An aspartate on a β-strand stands out among the hydrophobic side chains of this site on the target, a putative bacterial HicB protein. The binder was a 122-residue nanobody (VHH), numbered here sequentially along its chain. All structures and binding effects described below were predicted by computation, not measured.

Target sequence: MIYKGYEAVIEYDEEDQILVGRVINTKDIIVFDGLSVDEIKQSFHQVIDEYLADCQQFNKTPSQMTSNQLT

Starting nanobody: QVQLVETGGGLVQAGGSLRLSCAASGNTSRIKLMGWYRQAPGKQRELVAAITRRGGAIYADSVQGRFTISRDNAKNAVYLQMNSLTPEDTAVYFCNARDTLIILEGVDEDYWGQGTQVTVSS

Co-folded model of the target and the binder:
């Protein structure tokens, strides 16, 4: 799943019966969840937009790596 | 304003287990992520585990498979089950709550507990 150059992996958490996403091509930690494919896609887009805004607010350069470099 | 209270720390032998609890009170409606950090003497504070409001969890590599974070939304509480403890897990464990799902390196978080000591003897 890709949005604005950020790549995320989605896993089903059986214990909590929820889809969990994490971004894999950043050094910062970005997590999101959803109860459906449509919801988790929206959560992904929202959390990436929030991440970029937070970086600007805290005067940090957004981290982005190629998908094959570290995972 | 949010207040975090940790309980459950203590002394345990290597190979043992502990369960930490963190209860949040106050204006908790804006909290999106809760978690546990730890700080050993002479080391920087590090993330141990974090959990989203709906149960999405992440873990530090050093604790993956041994620790489990969970939450009770009705109580605004998070728990850290720590199994297979080693002396390297000895630290002060801090509860943290954030208004965001994002952990930026080097940026302070919104709310912290007072910390609870965990000591693992060999």
């Amino acid at each position: 799943m890709i949005y604005k150059g950020y790549e995320a992996v989605i896993e089903y958490d059986e214990e909590d019966q929820i889809l969990v996403g994490r971004v894999i091509n950043t050094k910062d930690i970005i997590v999101f969840d959803g109860l459906s494919v449509d919801e988790i896609k929206q959560s992904f887009h929202q959390v990436i937009d929030e991440y970029l805004a937070d970086c600007q607010q805290f005067n940090k350069t957004p981290s982005q790596m190629t998908s094959n470099q570290l995972t | 304003q949010v207040q975090l209270v940790e309980t459950g720390g203590g002394l345990v032998q290597a190979g043992g287990s502990l369960r930490l609890s963190c209860a949040a009170s106050g204006n908790t409606s804006r909290i999106k992520l809760m978690g546990w950090y730890r700080q050993a003497p002479g080391k920087q504070r590090e993330l141990v585990a974090a959990i989203t409001r709906r149960g999405g969890a992440i873990y530090a590599d050093s604790v993956q498979g041994r620790f489990t974070i969970s939450r009770d939304n009705a109580k605004n509480a998070v728990y850290l089950q720590m199994n297979s403890l080693t002396p390297e897990d000895t630290a002060v464990y801090f509860c943290n709550a954030r208004d965001t799902l994002i952990i930026l390196e080097g940026v302070d978080e919104d709310y912290w507990g007072q910390g609870t000591q965990v000591t693992v003897s060999s």

That aspartate, target D33, met T52 and R54 of the binder's CDR2. In CDR3, binder L101 and I103 paired their backbones with the target strand at V31 and I29, while I102, L104 and V107 reached helical target residues from V47 to F58. Each mutant was built on and compared with the reference, the best design up to that point.

## Mutant 1: I58M

I58M, in CDR2, ranked about level with the starting design. The isoleucine had rested against target V31, and the longer, more flexible methionine touched both V31 and I29. The extra hydrophobic reach brought no evident benefit, and I58 stayed.

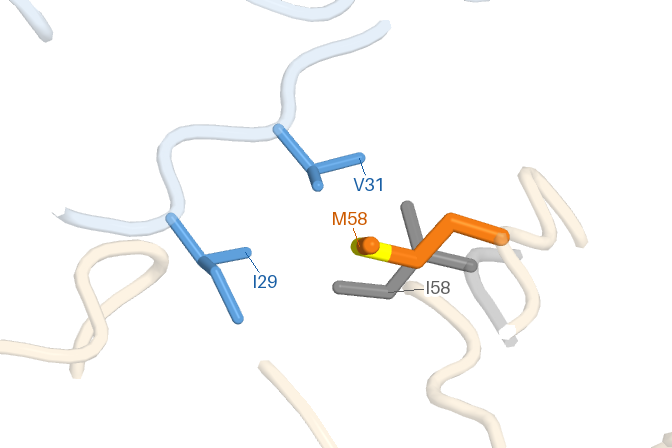
Binder I58M beside target I29 and V31, with the old side chain in gray, the new one in orange and target residues in blue. Each close-up shows one of several predicted models, with close polar atoms joined by dashes; some don't hold up in repeat predictions, and the text doesn't count them.

## Mutant 2: G56A and A57D

The CDR2 pair G56A and A57D was predicted to stabilize the complex and gave a new reference. G56 had only grazed target V20 and D33, whereas alanine's methyl group settled against both. A57 had hardly reached V20, but aspartate formed a salt bridge and a backbone hydrogen bond with target R22. Either change could have helped, and this mutant alone could not separate them.

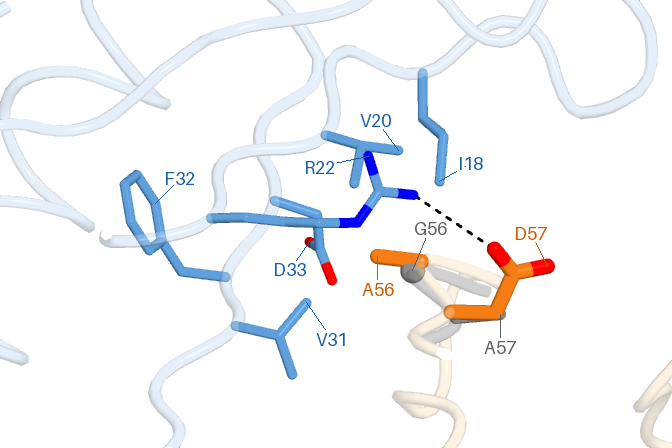
Binder G56A and A57D with target V20, R22, D33 and their neighbours.

## Mutant 3: A56W

With A56W, the design ranked worse. Tryptophan kept alanine's contact with target V20 but exchanged D33 for V31. Binder D57 lost both its bonds to target R22, and binder I58 lost touch with that arginine too. The large ring probably displaced this stretch of CDR2, so A56 was retained.

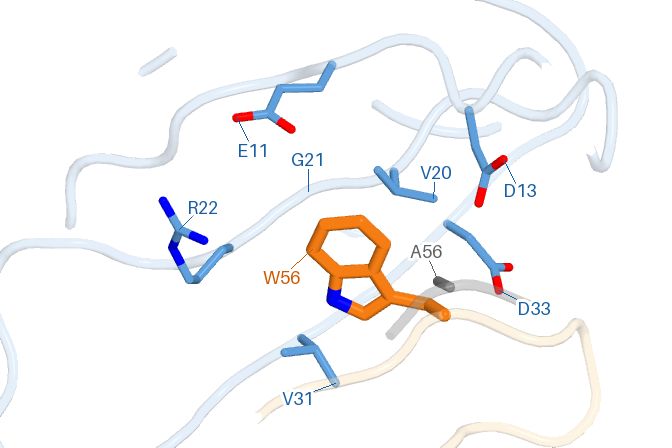
Binder A56W among target V20, R22, V31 and D33.

## Mutant 4: A56G

The reversion A56G was predicted to destabilize the complex and was dropped. Alanine's fit against target V20 and D33 gave way to glancing contacts with those residues and I18. Binder D57 let go of R22 and lay near the like charges of target D13 and D16, while binder I58 left target I29. Alanine therefore mattered when D57 was present, perhaps because it filled a small space and steadied the loop so that the aspartate faced R22.

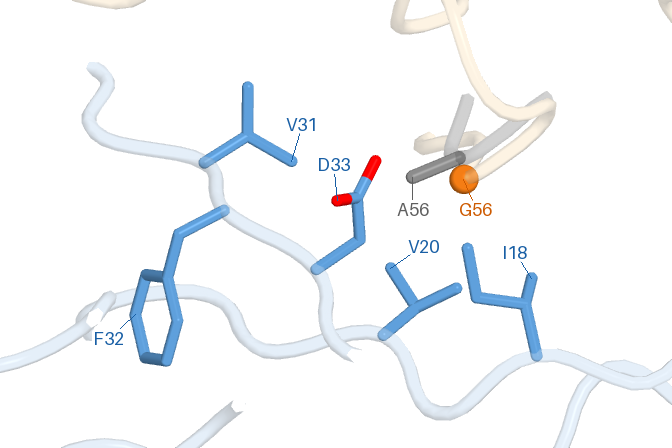
Binder A56G near target I18, V20 and D33.

## Mutant 5: R54L and I103L

Combining R54L in CDR2 with I103L in CDR3 gave a design that ranked worse, and neither was kept. Leucine at 54 still lay against target I18 and D33 and added L35, but it could not replace the arginine's salt bridges to D33 and E39. L103 preserved the backbone pairing and side-chain contact with target I29, and binder I58 lost contact with R22. The missing salt bridges were the likeliest cause, although neither substitution was tested alone.

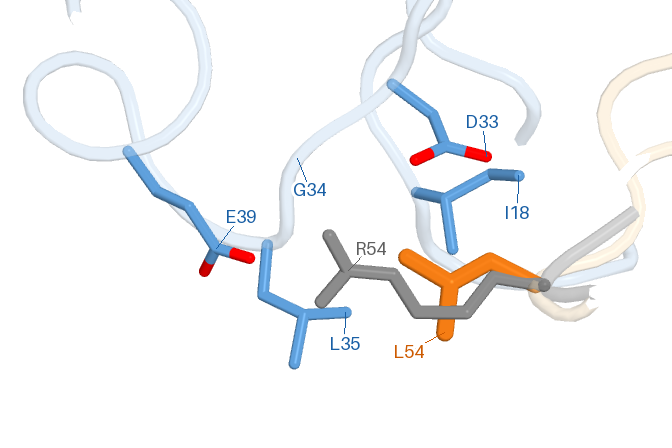
Binder R54L with target I18, D33, L35 and E39.

## Mutant 6: T52V

T52V, in CDR2, ranked far worse and was discarded. Threonine had hydrogen-bonded to target D33, and the valine mutant could not be placed on the target with confidence. Valine has nearly the same shape, with a methyl in place of the hydroxyl, which suggested that the hydrogen bond was a key anchor.

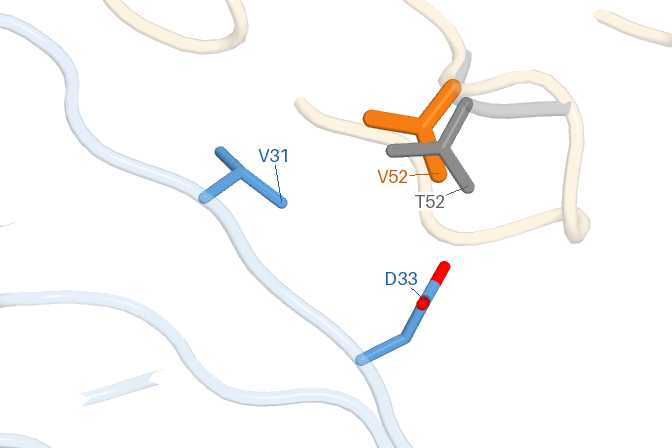
Binder T52V next to target V31 and D33.

## Mutant 7: I102L

The CDR3 substitution I102L was predicted to destabilize the complex. Isoleucine had sat between the target's strand and helix, against I30, V47, E50 and Y51. Leucine kept all of these and added target D54. Farther off, binder D57 approached the like charge of target D13, and binder I58 left I29. The local contacts did not explain the decline, though the shifted branch point may have fitted less well. I102 remained.

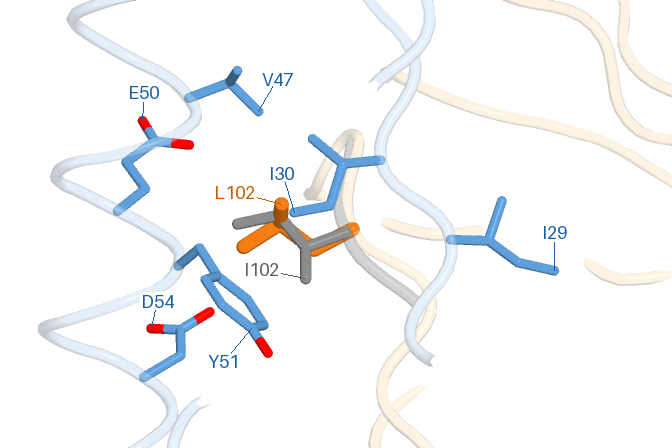
Binder I102L amid target I30, V47, E50, Y51 and D54.

## Mutant 8: I58V

I58V ranked better and became the reference. In the previous reference, the isoleucine had touched target R22 and I29, and the shorter valine touched only I29. Less contact did not readily explain the gain. Given that methionine had made no difference earlier, a compact side chain may simply have sat more easily beside the pairing of binder D57 with R22.

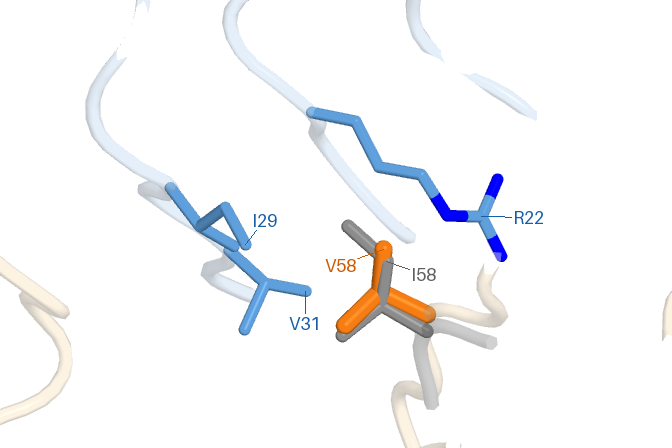
Binder I58V with target R22, I29 and V31.

## Mutant 9: A56W with V58

Tried on the V58 reference, A56W ranked far worse and was not adopted. Alanine had nestled against target V20 and D33, but with tryptophan no reliable binding arrangement emerged. Shortening residue 58 had evidently not made room for a bulky ring at 56.

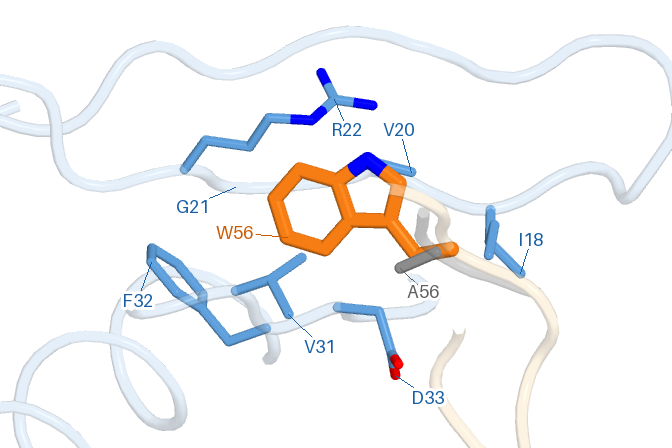
Binder A56W, laid onto the earlier design's pose, near target V20, R22, V31 and D33.

## Mutant 10: E109Y

A large destabilization was predicted for E109Y, in CDR3, so the reference stood. Glutamate had leaned on target F58, which tyrosine only brushed, and binder L104 lost its contacts with target F58 and K60. Binder R54 gained target L35, and binder E105 moved away from the like charge of D28, but these did not compensate. The rigid ring may have disturbed how CDR3 lay over the helix.

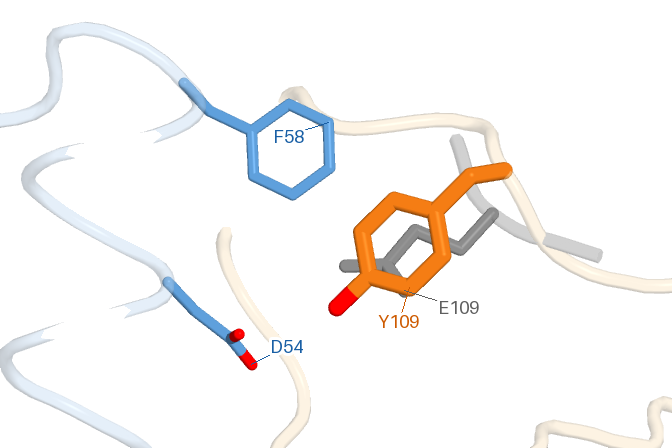
Binder E109Y near target D54 and F58.

## Mutant 11: I102V

I102V ranked worse and was set aside. Of the isoleucine's partners on the target, I30, V47, E50 and Y51, valine held only Y51. Binder L104 also lost target F58 and K60, while binder R54 picked up L35. Valine seemed too short to fill the space, and together with the leucine result this suggested that both length and branching counted.

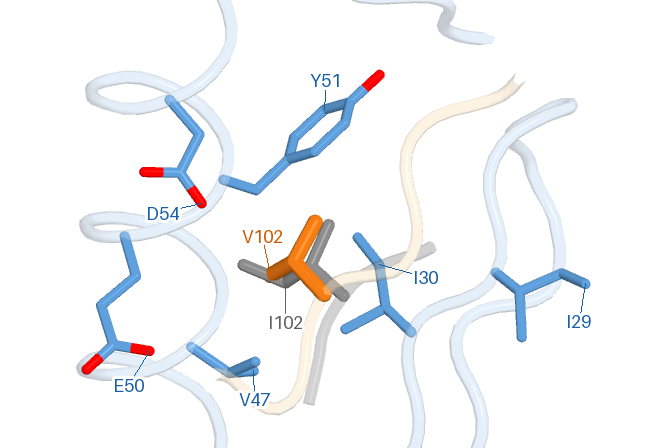
Binder I102V facing target I30, V47, E50 and Y51.

## Mutant 12: R54Q and I102T

Together, R54Q and I102T ranked far worse, and both were dropped. The mutant had no dependable modelled position on the target. Glutamine removed the charge that had paired with target D33 and E39, while threonine put a short, polar side chain where isoleucine had met I30, V47, E50 and Y51. Both ends of the interface probably suffered, in unknown proportions.

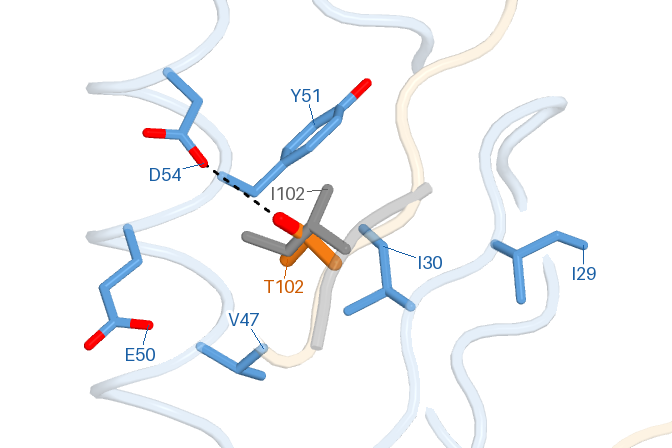
Binder I102T with target I30, V47, E50 and Y51.

## Mutant 13: E109Q

E109Q was predicted to stabilize the complex and was carried forward. Glutamine lay against target F58 just as glutamate had, so the contacts offered no explanation. Removing a negative charge near an acidic surface that includes target D54 may have helped. Tyrosine had removed that charge too, so keeping a slim, flexible side chain probably mattered as well.

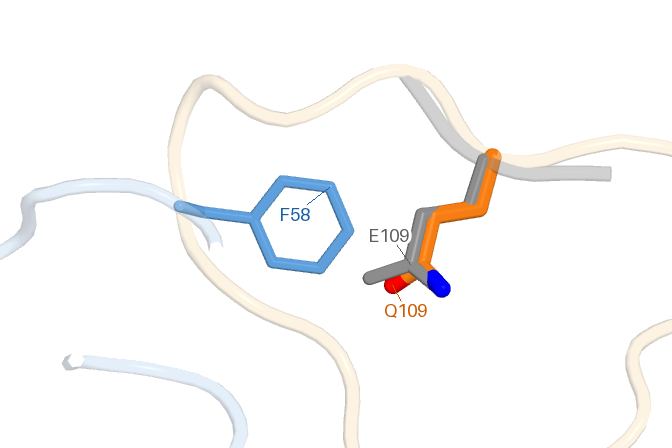
Binder E109Q beside target F58.

## Mutant 14: T52I

The T52I mutant ranked far worse, leaving T52 in place. Isoleucine touched target D33 but could not hydrogen-bond to it as threonine had, and binder A56 lost its own contact with D33. As with valine, the likely problem was a nonpolar group facing a carboxylate that needed a donor.

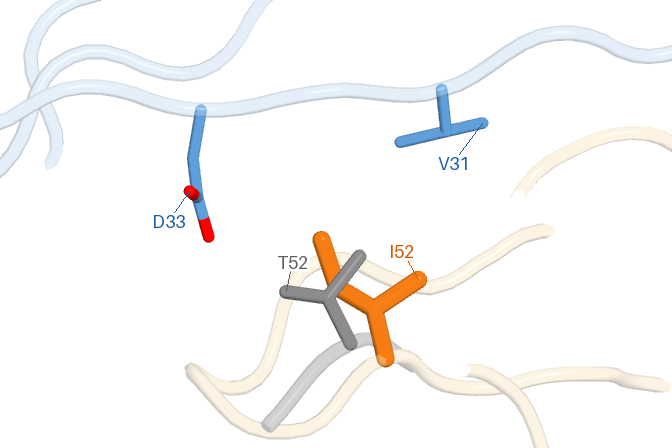
Binder T52I next to target V31 and D33.

## Mutant 15: V107I

V107I, in CDR3, left the ranking essentially unchanged, and valine was kept. Valine had touched target F58 and K60, whereas isoleucine touched only F58. The position appeared to tolerate an extra carbon without profiting from it.

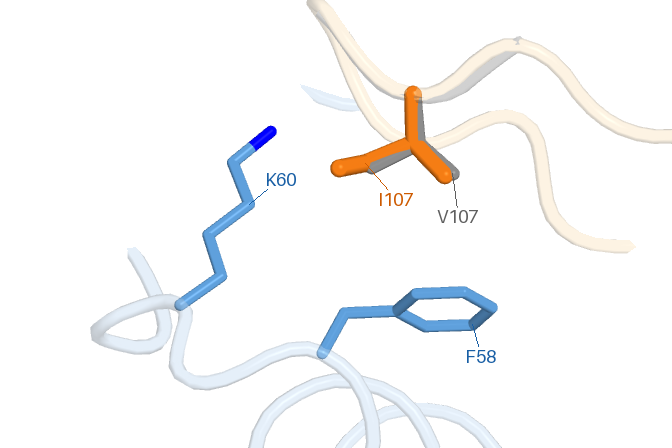
Binder V107I with target F58 and K60.

## Mutant 16: D110G

With D110G, also in CDR3, the design ranked better and replaced the reference. Neither aspartate nor glycine made a lasting contact with the target, so any explanation had to be indirect. Glycine may have let the loop relax, or shedding another negative charge may have eased long-range repulsion from the acidic target.

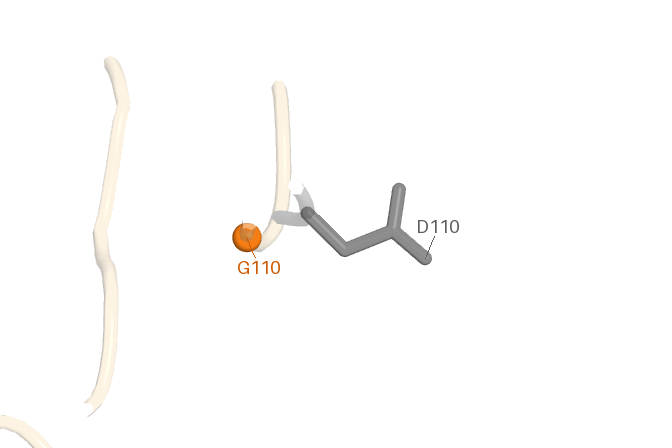
Binder D110G, with no target residue close enough to be drawn.

## Mutant 17: V107I with G110

Repeated on the G110 reference, V107I made no appreciable difference to predicted stability. Isoleucine again kept valine's contact with target F58 and gave up K60. The nearby glycine had not changed the tolerance of this position, and V107 stayed.

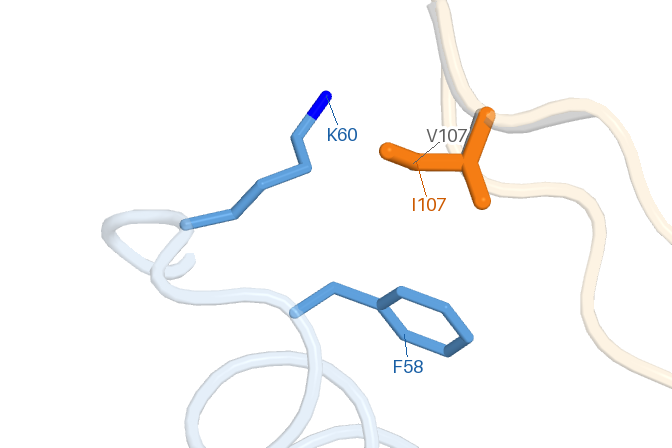
Binder V107I beside target F58 and K60.

## Mutant 18: L104N

L104N, in CDR3, was predicted to destabilize the complex and was not kept. Leucine had spread across target D28, Y51, D54 and F58. Asparagine retained only F58 and added a hydrogen bond to K60. Meanwhile, binder E105 and V107 lost their links to K60, and binder L101 left target V47, although binder V58 gained V31. The new hydrogen bond apparently could not repay the loss of broad nonpolar contact.

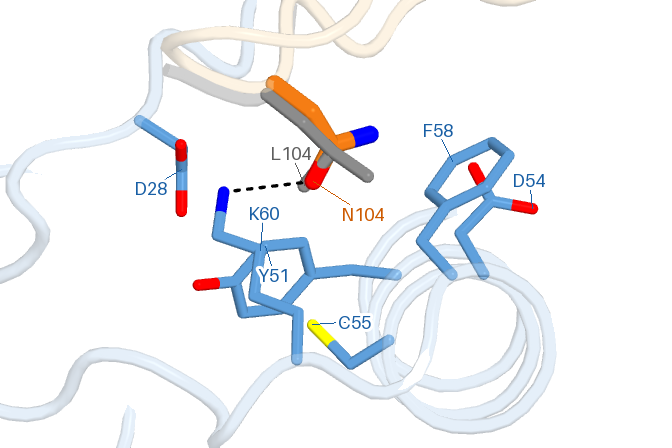
Binder L104N among target D28, Y51, D54, F58 and K60.

## The final design

The best design was mutant 16, carrying G56A, A57D, I58V, E109Q and D110G. It ranked far better than the start, and its interface was predicted with confidence.

Final nanobody: QVQLVETGGGLVQAGGSLRLSCAASGNTSRIKLMGWYRQAPGKQRELVAAITRRGADVYADSVQGRFTISRDNAKNAVYLQMNSLTPEDTAVYFCNARDTLIILEGVDQGYWGQGTQVTVSS

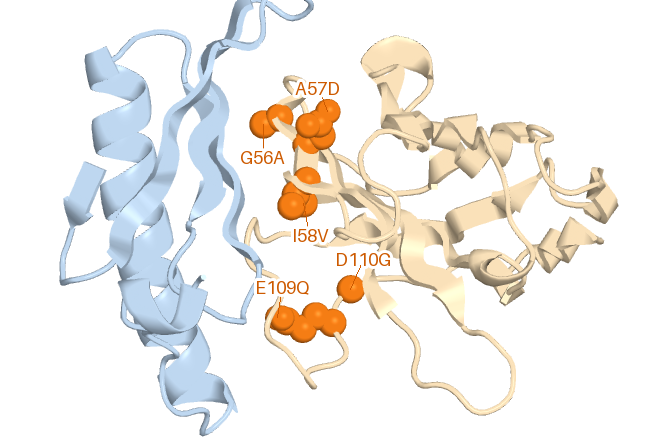
The whole final complex, with the target in pale blue, the binder in pale orange and side chains that differ from the start as orange spheres.

## What the target wants

Along the target's strands, the predictions favored precise polar partners and small side chains in CDR2. Binder T52 supplied a hydroxyl to target D33, and both nonpolar replacements were very costly. Binder R54 paired with D33 and E39 and looked worth keeping, although it was only ever changed alongside another residue. Alanine suited position 56 better than glycine or tryptophan, apparently helping binder D57 reach target R22. A compact valine at 58 covered target I29.

In CDR3, the predictions favored backbone pairing of binder I103 with target I29, flanked by well-fitted aliphatic side chains: isoleucine at 102 against target I30, V47, E50 and Y51, and leucine at 104 across Y51 and F58. Valine or isoleucine served at 107, while glutamine at 109 and glycine at 110 were preferred to acidic residues. The changes to avoid were bulky rings at 56 or 109, loss of the hydroxyl at 52, a shorter or differently branched residue at 102, and a small polar residue at 104.